# Reading a nanobody interface on Death on curing protein

The starting design is a nanobody that rests all three CDR loops against a mostly helical face of the bacterial Death on curing protein.

Target: MKHLSKEQMMYLHSMAVKKTGGLDGIRDEGLLDSALNSPFQSFAGEELYPSIQAKAARLGFSIIKNHPFLDGNKRIGMLAMMVFLEINGIQLECSDEDIVDIGLGIASGKYEDDYIIDWIISCSNNS

Starting binder: EVQLVESGGGLVQPGGSLRLSCAASGFTGNLLSMSWVRQAPGKGLEWVATIIQVGSLTDYVDSVKGRFTISRDNAKKSLYLQMNSLRAEDTAVYYCAKALFPYDPDYFDYRGQGTLVTVSS

Predicted complex (target, then binder):
Amino acid sequence: MKHLSKEQMMYLHSMAVKKTGGLDGIRDEGLLDSALNSPFQSFAGEELYPSIQAKAARLGFSIIKNHPFLDGNKRIGMLAMMVFLEINGIQLECSDEDIVDIGLGIASGKYEDDYIIDWIISCSNNS
Amino acid sequence: EVQLVESGGGLVQPGGSLRLSCAASGFTGNLLSMSWVRQAPGKGLEWVATIIQVGSLTDYVDSVKGRFTISRDNAKKSLYLQMNSLRAEDTAVYYCAKALFPYDPDYFDYRGQGTLVTVSS
């Protein structure tokens, strides 16, 4: 399973904020590290997020909730989720409106892991 | 099966323009990220430009900034490279690729046969 490195995440973030004119840079490096590691956490010898879809959902969720960047945390959270899926062989068919809705729903507390996972599955068909 | 087919290469004089195309097939969804890479004679692969579907994000190698424009048409599953103000050093075989990061060789797993661009007087 392929992972996103901190350097790769910072590259994606820089591209995202450059387009919109937001501040480039990390607000809290520890919270960025936490978000990057959260999909791969185990408890009592079992993975908390065993599927690619669950890991992607957790990655996007953690970035948005942890707010590790100065700007663009919703945008980079959704971008990171989609990049993680793609590098692990899952392509999504979804509208830009859906992506915005998921990101806003995470930030507001409307959507959590189970909803995000179901959305990913509905957009991917796994084939 | 996944296929990428490049076209639009040719012989052009310095200062001229070409538009490269790449047709993608065999994908069940939208490609998130697509790139152009090139290989000059006797050299390794050089990343040229990347476009990411979300937010229409683009990035370019410094040597082509202001001269080349990457674009895509998601409905046609096509990628384009508009090359203006061409120089002799732009001579290379150009490949489209499913790629996310300019310096990660693993992302070159899906590329086409390439299309030759020759810039010469």

All structures and shifts in binding here are computed, not measured. Numbering is sequential along each chain and follows no antibody scheme.

In CDR1, binder L32 lies against target M82, V83 and E86. In CDR2, binder I52, L57 and D59 gather around target M15. In CDR3, binder F101 nestles among target L4, Q8, Y11, L12 and V83. Each variant is made from the best binder so far, the working design, and compared with it.

## The surface around target Y11 and V83

Under I52→L + F101→W, predicted binding is worse. Binder L52 keeps target M15 and adds L79, but the tryptophan retains only target Q8 and Y11, and binder D104 loses its hydrogen bond to Q8. The larger ring may fit poorly, though the two changes are not tested separately.

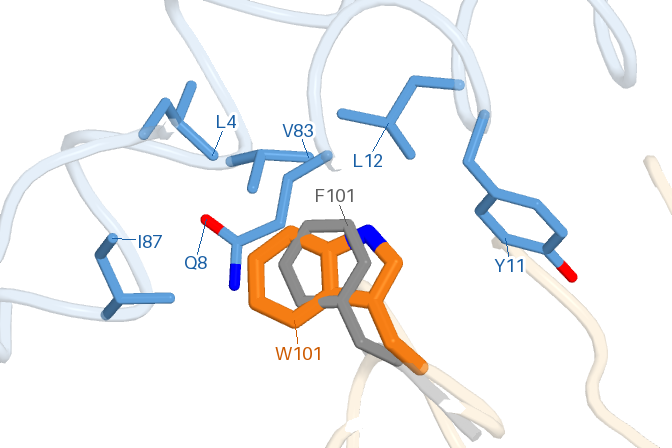
F101→W (old side chain gray, new orange) among target L4, Q8, Y11, L12 and V83 (blue). Only one of the repeated predictions is pictured each time, with dashes for its possible hydrogen bonds; only those that persist from model to model count as bonds in the text.

The complex bearing L32→H + P102→V is likely looser than with the working design. Histidine keeps target E86 but gives up the hydrophobic M82 and V83, while valine leaves target Y11. Binder F101 also slips off V83, so lost nonpolar packing is a plausible cause.

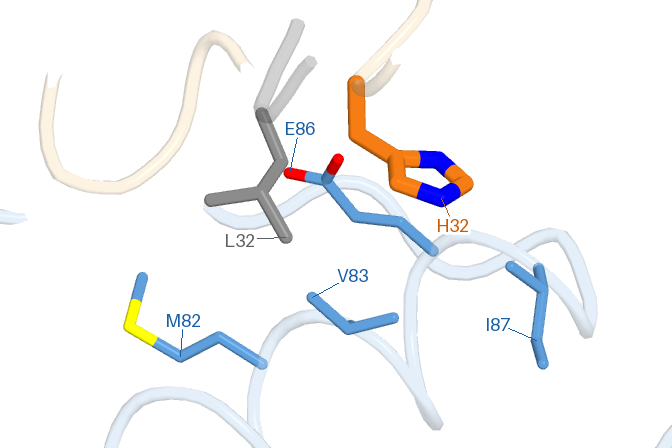
L32→H beside target M82, V83, E86 and I87.

## The rim of the interface

In the T58→I + D106→E variant, the binder's modelled hold is essentially unchanged. Either residue at 58 only grazes target M15. Binder E106 gains a salt bridge to target K2, perhaps offset by the loss of binder D104's hydrogen bond to target Q8.

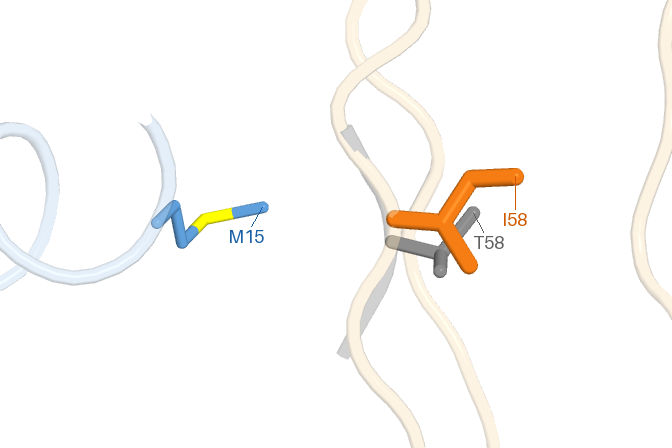
T58→I near target M15.

Under G29→W + S56→T, computed binding is about the same. The tryptophan finds no lasting partner, while binder T56 gains a backbone hydrogen bond to target K19 and binder N30 meets target Q91. These additions bring no evident benefit, and the starting binder remains the working design.

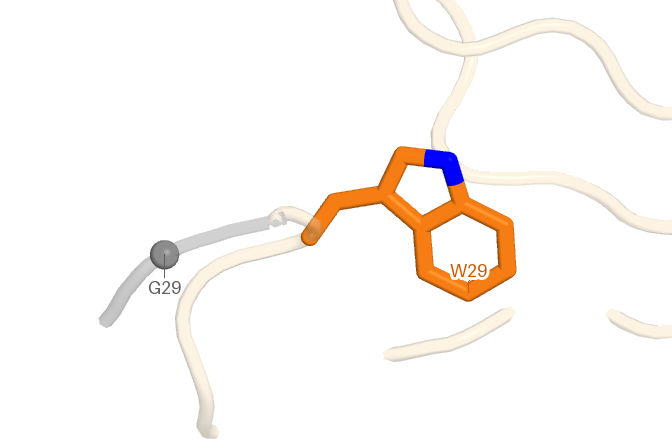
G29→W, with the old binder overlaid on the new pose and no target residue near enough to draw.

## CDR3 and its neighboring loops

The complex bearing L100→I + D106→Y is likely tighter, and both changes are carried forward. Binder I100 keeps target V83 but releases I87, and binder D104 loses its bond to target Q8. Tyrosine lies against target K2, which aspartate hardly reached. A ring along lysine's hydrocarbon stem may help, but neither change can take sole credit.

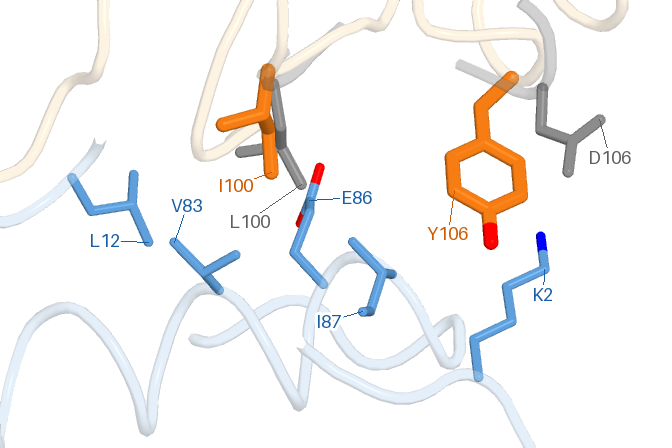
L100→I + D106→Y with target K2, V83 and I87.

In the L31→F + P102→L variant, the predicted hold is far weaker. Phenylalanine reaches target Q91, and leucine adds target L12 and a backbone hydrogen bond to Q8. Meanwhile binder I100 moves from target V83 to I87. The contacts do not readily explain so large a drop; losing proline's constraint on the loop might.

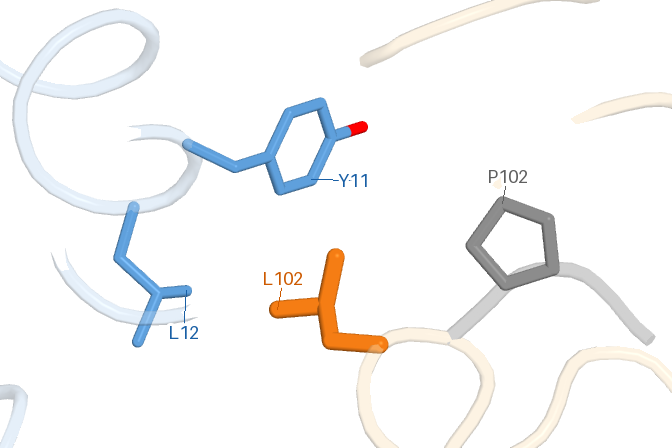
P102→L by target Y11 and L12, with the old binder overlaid on the new pose.

Under G55→L + I100→L, binding is expected to be worse. Binder L55 keeps the backbone bond to target K19 and adds contact with R75, while binder L100 trades target V83 for E86 and I87. The side chain's branching at 100 may matter, as may glycine's flexibility at 55.

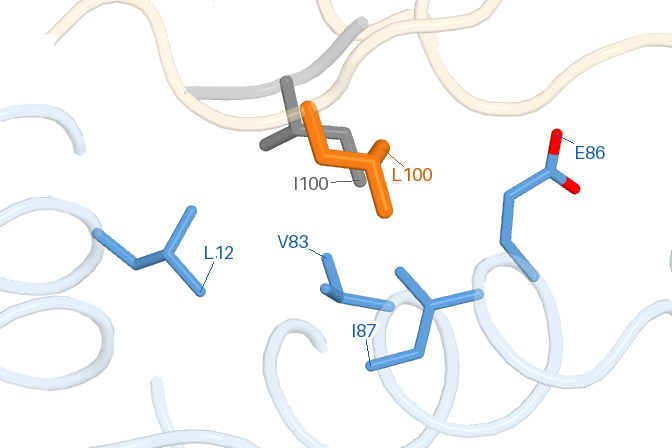
I100→L near target L12, V83, E86 and I87.

The complex bearing G55→I + I100→P is likely much looser. Isoleucine meets target A16, R75 and L79, but proline makes no lasting contact and the binder shifts. Despite new hydrogen bonds to target L92, C94 and D96, binder L57 loses target A16 and binder D59 its bond to target Y11. Restricting two loop backbones may disturb the fit.

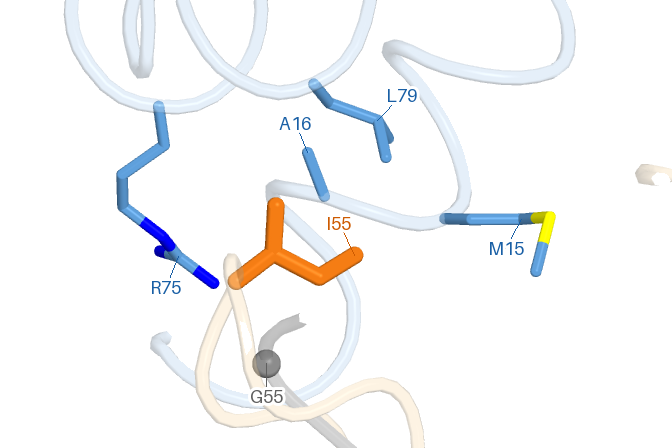
G55→I among target M15, A16, R75 and L79.

In the I100→Q + Y106→D variant, the computed hold is much weaker. Glutamine leaves target V83 to hydrogen-bond with target K2, which position 106 no longer touches. Binder F101 also loses target L4. The new polar contact apparently cannot replace the lost packing.

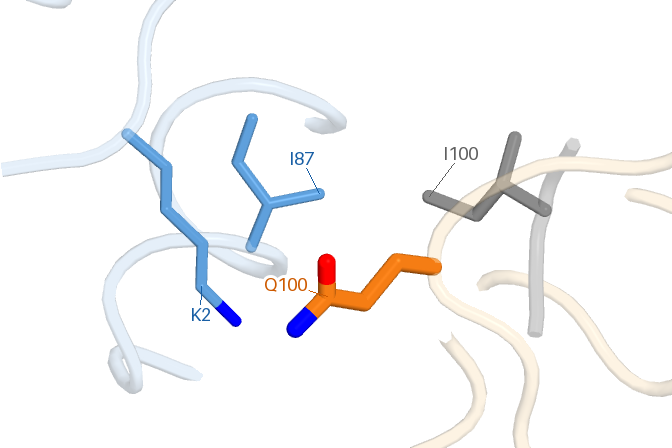
I100→Q near target K2 and I87, with the old binder overlaid on the new pose.

## CDR1 and target E86

Under L31→P + L32→G, predicted binding is better, and the pair joins the working design. Proline only brushes target E86, glycine gives up leucine's packing, and binder I100 loses target V83. In exchange, binder S33 hydrogen-bonds to E86 through both backbone and side chain, and binder V54 reaches target L79. The benefit seems to come from repositioning other residues.

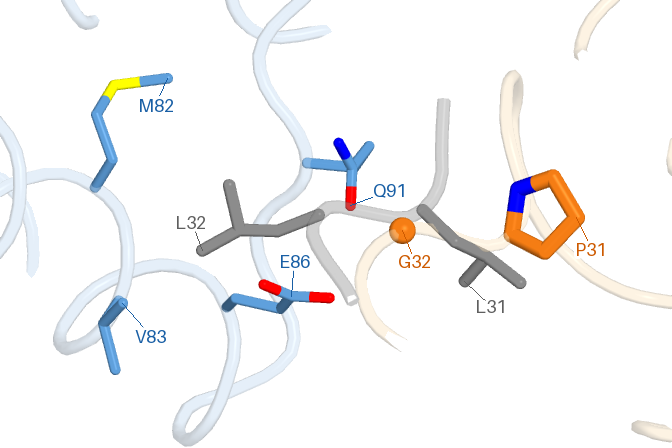
L31→P + L32→G beside target M82, V83, E86 and Q91.

The complex bearing S33→A + S56→G is likely far looser than with this working design. Position 33 loses both bonds to target E86, and binder L57 loses target L79. New backbone bonds, from binder G32 to E86 and binder G56 to target K19, do not compensate. Serine's hydroxyl, a good partner for a carboxylate, is probably missed.

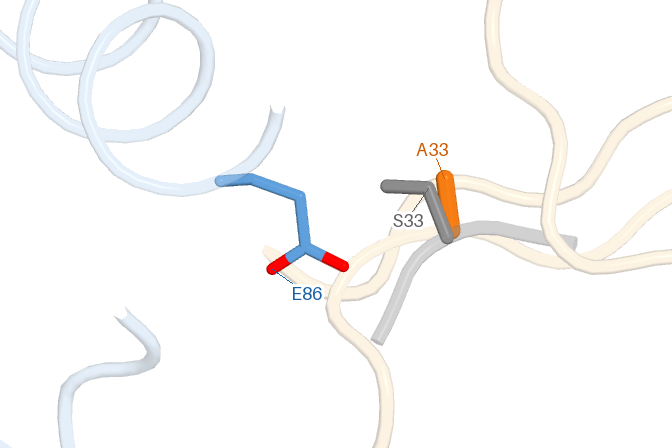
S33→A next to target E86.

## The body of CDR3

In the A99→G + Y103→G + P105→V variant, the modelled hold is stronger, and all three changes are kept. None of these positions steadily touches the target before or after, but binder D104 regains its hydrogen bond to target Q8. A more pliable loop may settle more comfortably, though the contacts cannot establish that.

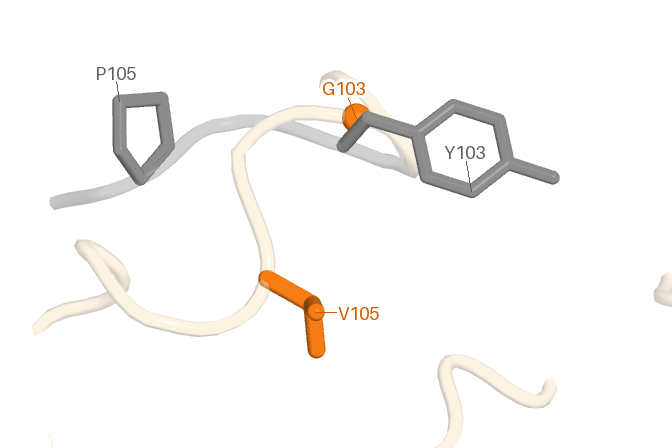
Y103→G + P105→V, with no target residue near enough to draw.

## CDR2 and the contacts on either side

Under Q53→G + L57→I + F101→Y, computed binding is far worse. Glycine removes glutamine's hydrogen bonds to target Q91 and the L92 backbone, and isoleucine loses target K19. Tyrosine abandons phenylalanine's packing, making only a backbone bond to target Y11. Its hydroxyl may be unwelcome in that largely nonpolar site, but any of these losses could matter.

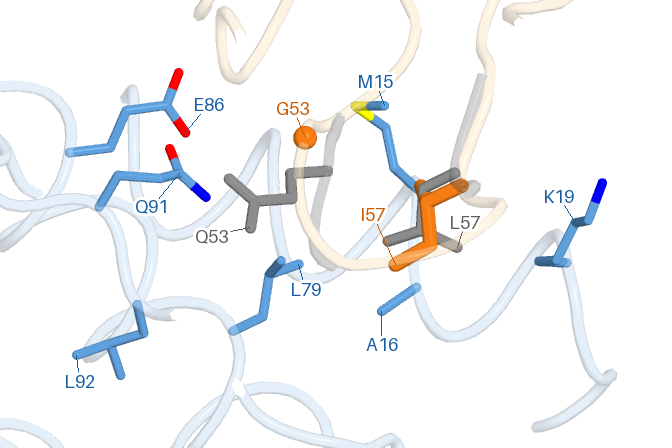
Q53→G + L57→I with target M15, A16, K19, L79, Q91 and L92.

The complex bearing S33→A + Q53→S + Y106→D is likely much looser. Binder positions 33 and 53 lose their hydrogen bonds to target E86, Q91 and L92, and binder F101 loses target Y11 and L12. Binder Y106 already lacks a steady contact in the working design, so suspicion falls mainly on the other two changes.

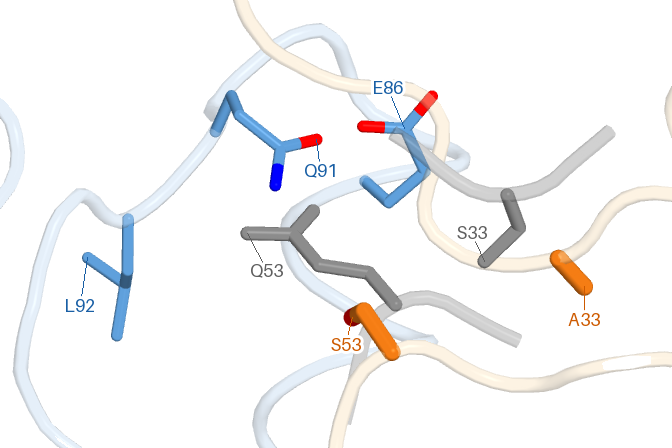
S33→A + Q53→S near target E86, Q91 and L92.

In the V54→F + F101→H variant, the predicted hold is far weaker. Binder F54 adds target M78 and I99 to valine's contacts, but the more polar histidine merely grazes target Y11, and binder D104 loses its bond to target Q8. Extra packing in CDR2 seemingly cannot make up for vacating the F101 site.

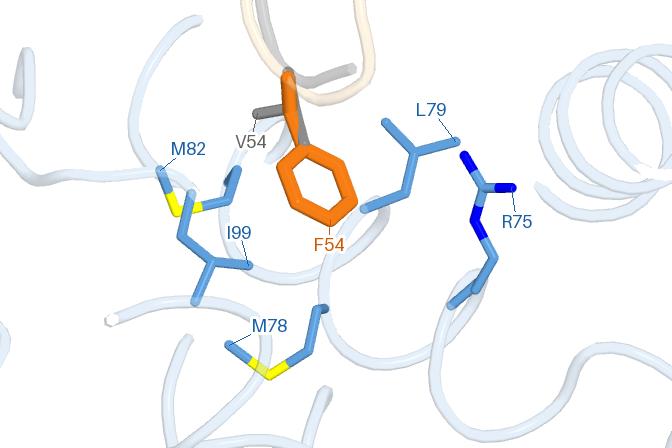
V54→F among target R75, M78, L79, M82 and I99.

## The whole interface

The best design carries L31→P + L32→G + A99→G + L100→I + Y103→G + P105→V + D106→Y. It is predicted to bind far better than the start, with a confidently modelled interface.

Final binder: EVQLVESGGGLVQPGGSLRLSCAASGFTGNPGSMSWVRQAPGKGLEWVATIIQVGSLTDYVDSVKGRFTISRDNAKKSLYLQMNSLRAEDTAVYYCAKGIFPGDVYYFDYRGQGTLVTVSS

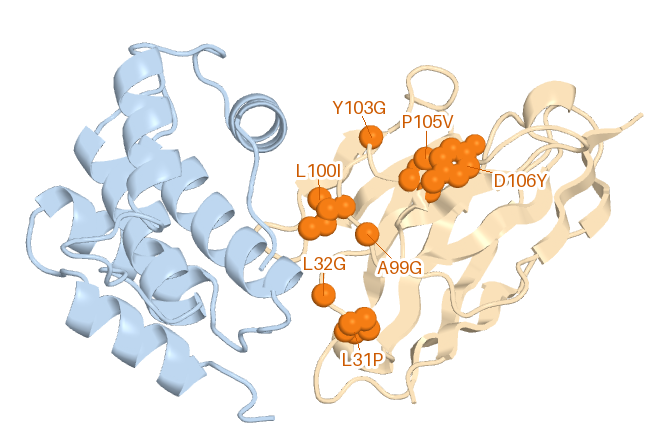
The final complex, with the target pale blue, the binder pale orange and side chains that differ from the start as orange spheres.

The predictions favor phenylalanine at binder 101, set among target L4, Q8, Y11, L12 and V83, with binder P102 against Y11 and binder D104 bonding to Q8. They also favor aliphatic side chains at binder 52, 54 and 57 over target M15, L79 and M82. Polar partners complete the interface: binder S33 and K98 for target E86, binder Q53 for target Q91 and L92, and binder D59 for target Y11 and K18.

Because the changes come in groups, preferences at single positions remain inferences. The predictions argue against tryptophan, tyrosine or histidine at binder 101, bulky residues at 55, proline or glutamine at 100, replacing P102, and trimming S33 or Q53. They favor loop changes that bring hydrogen-bonding groups into place while leaving F101 seated.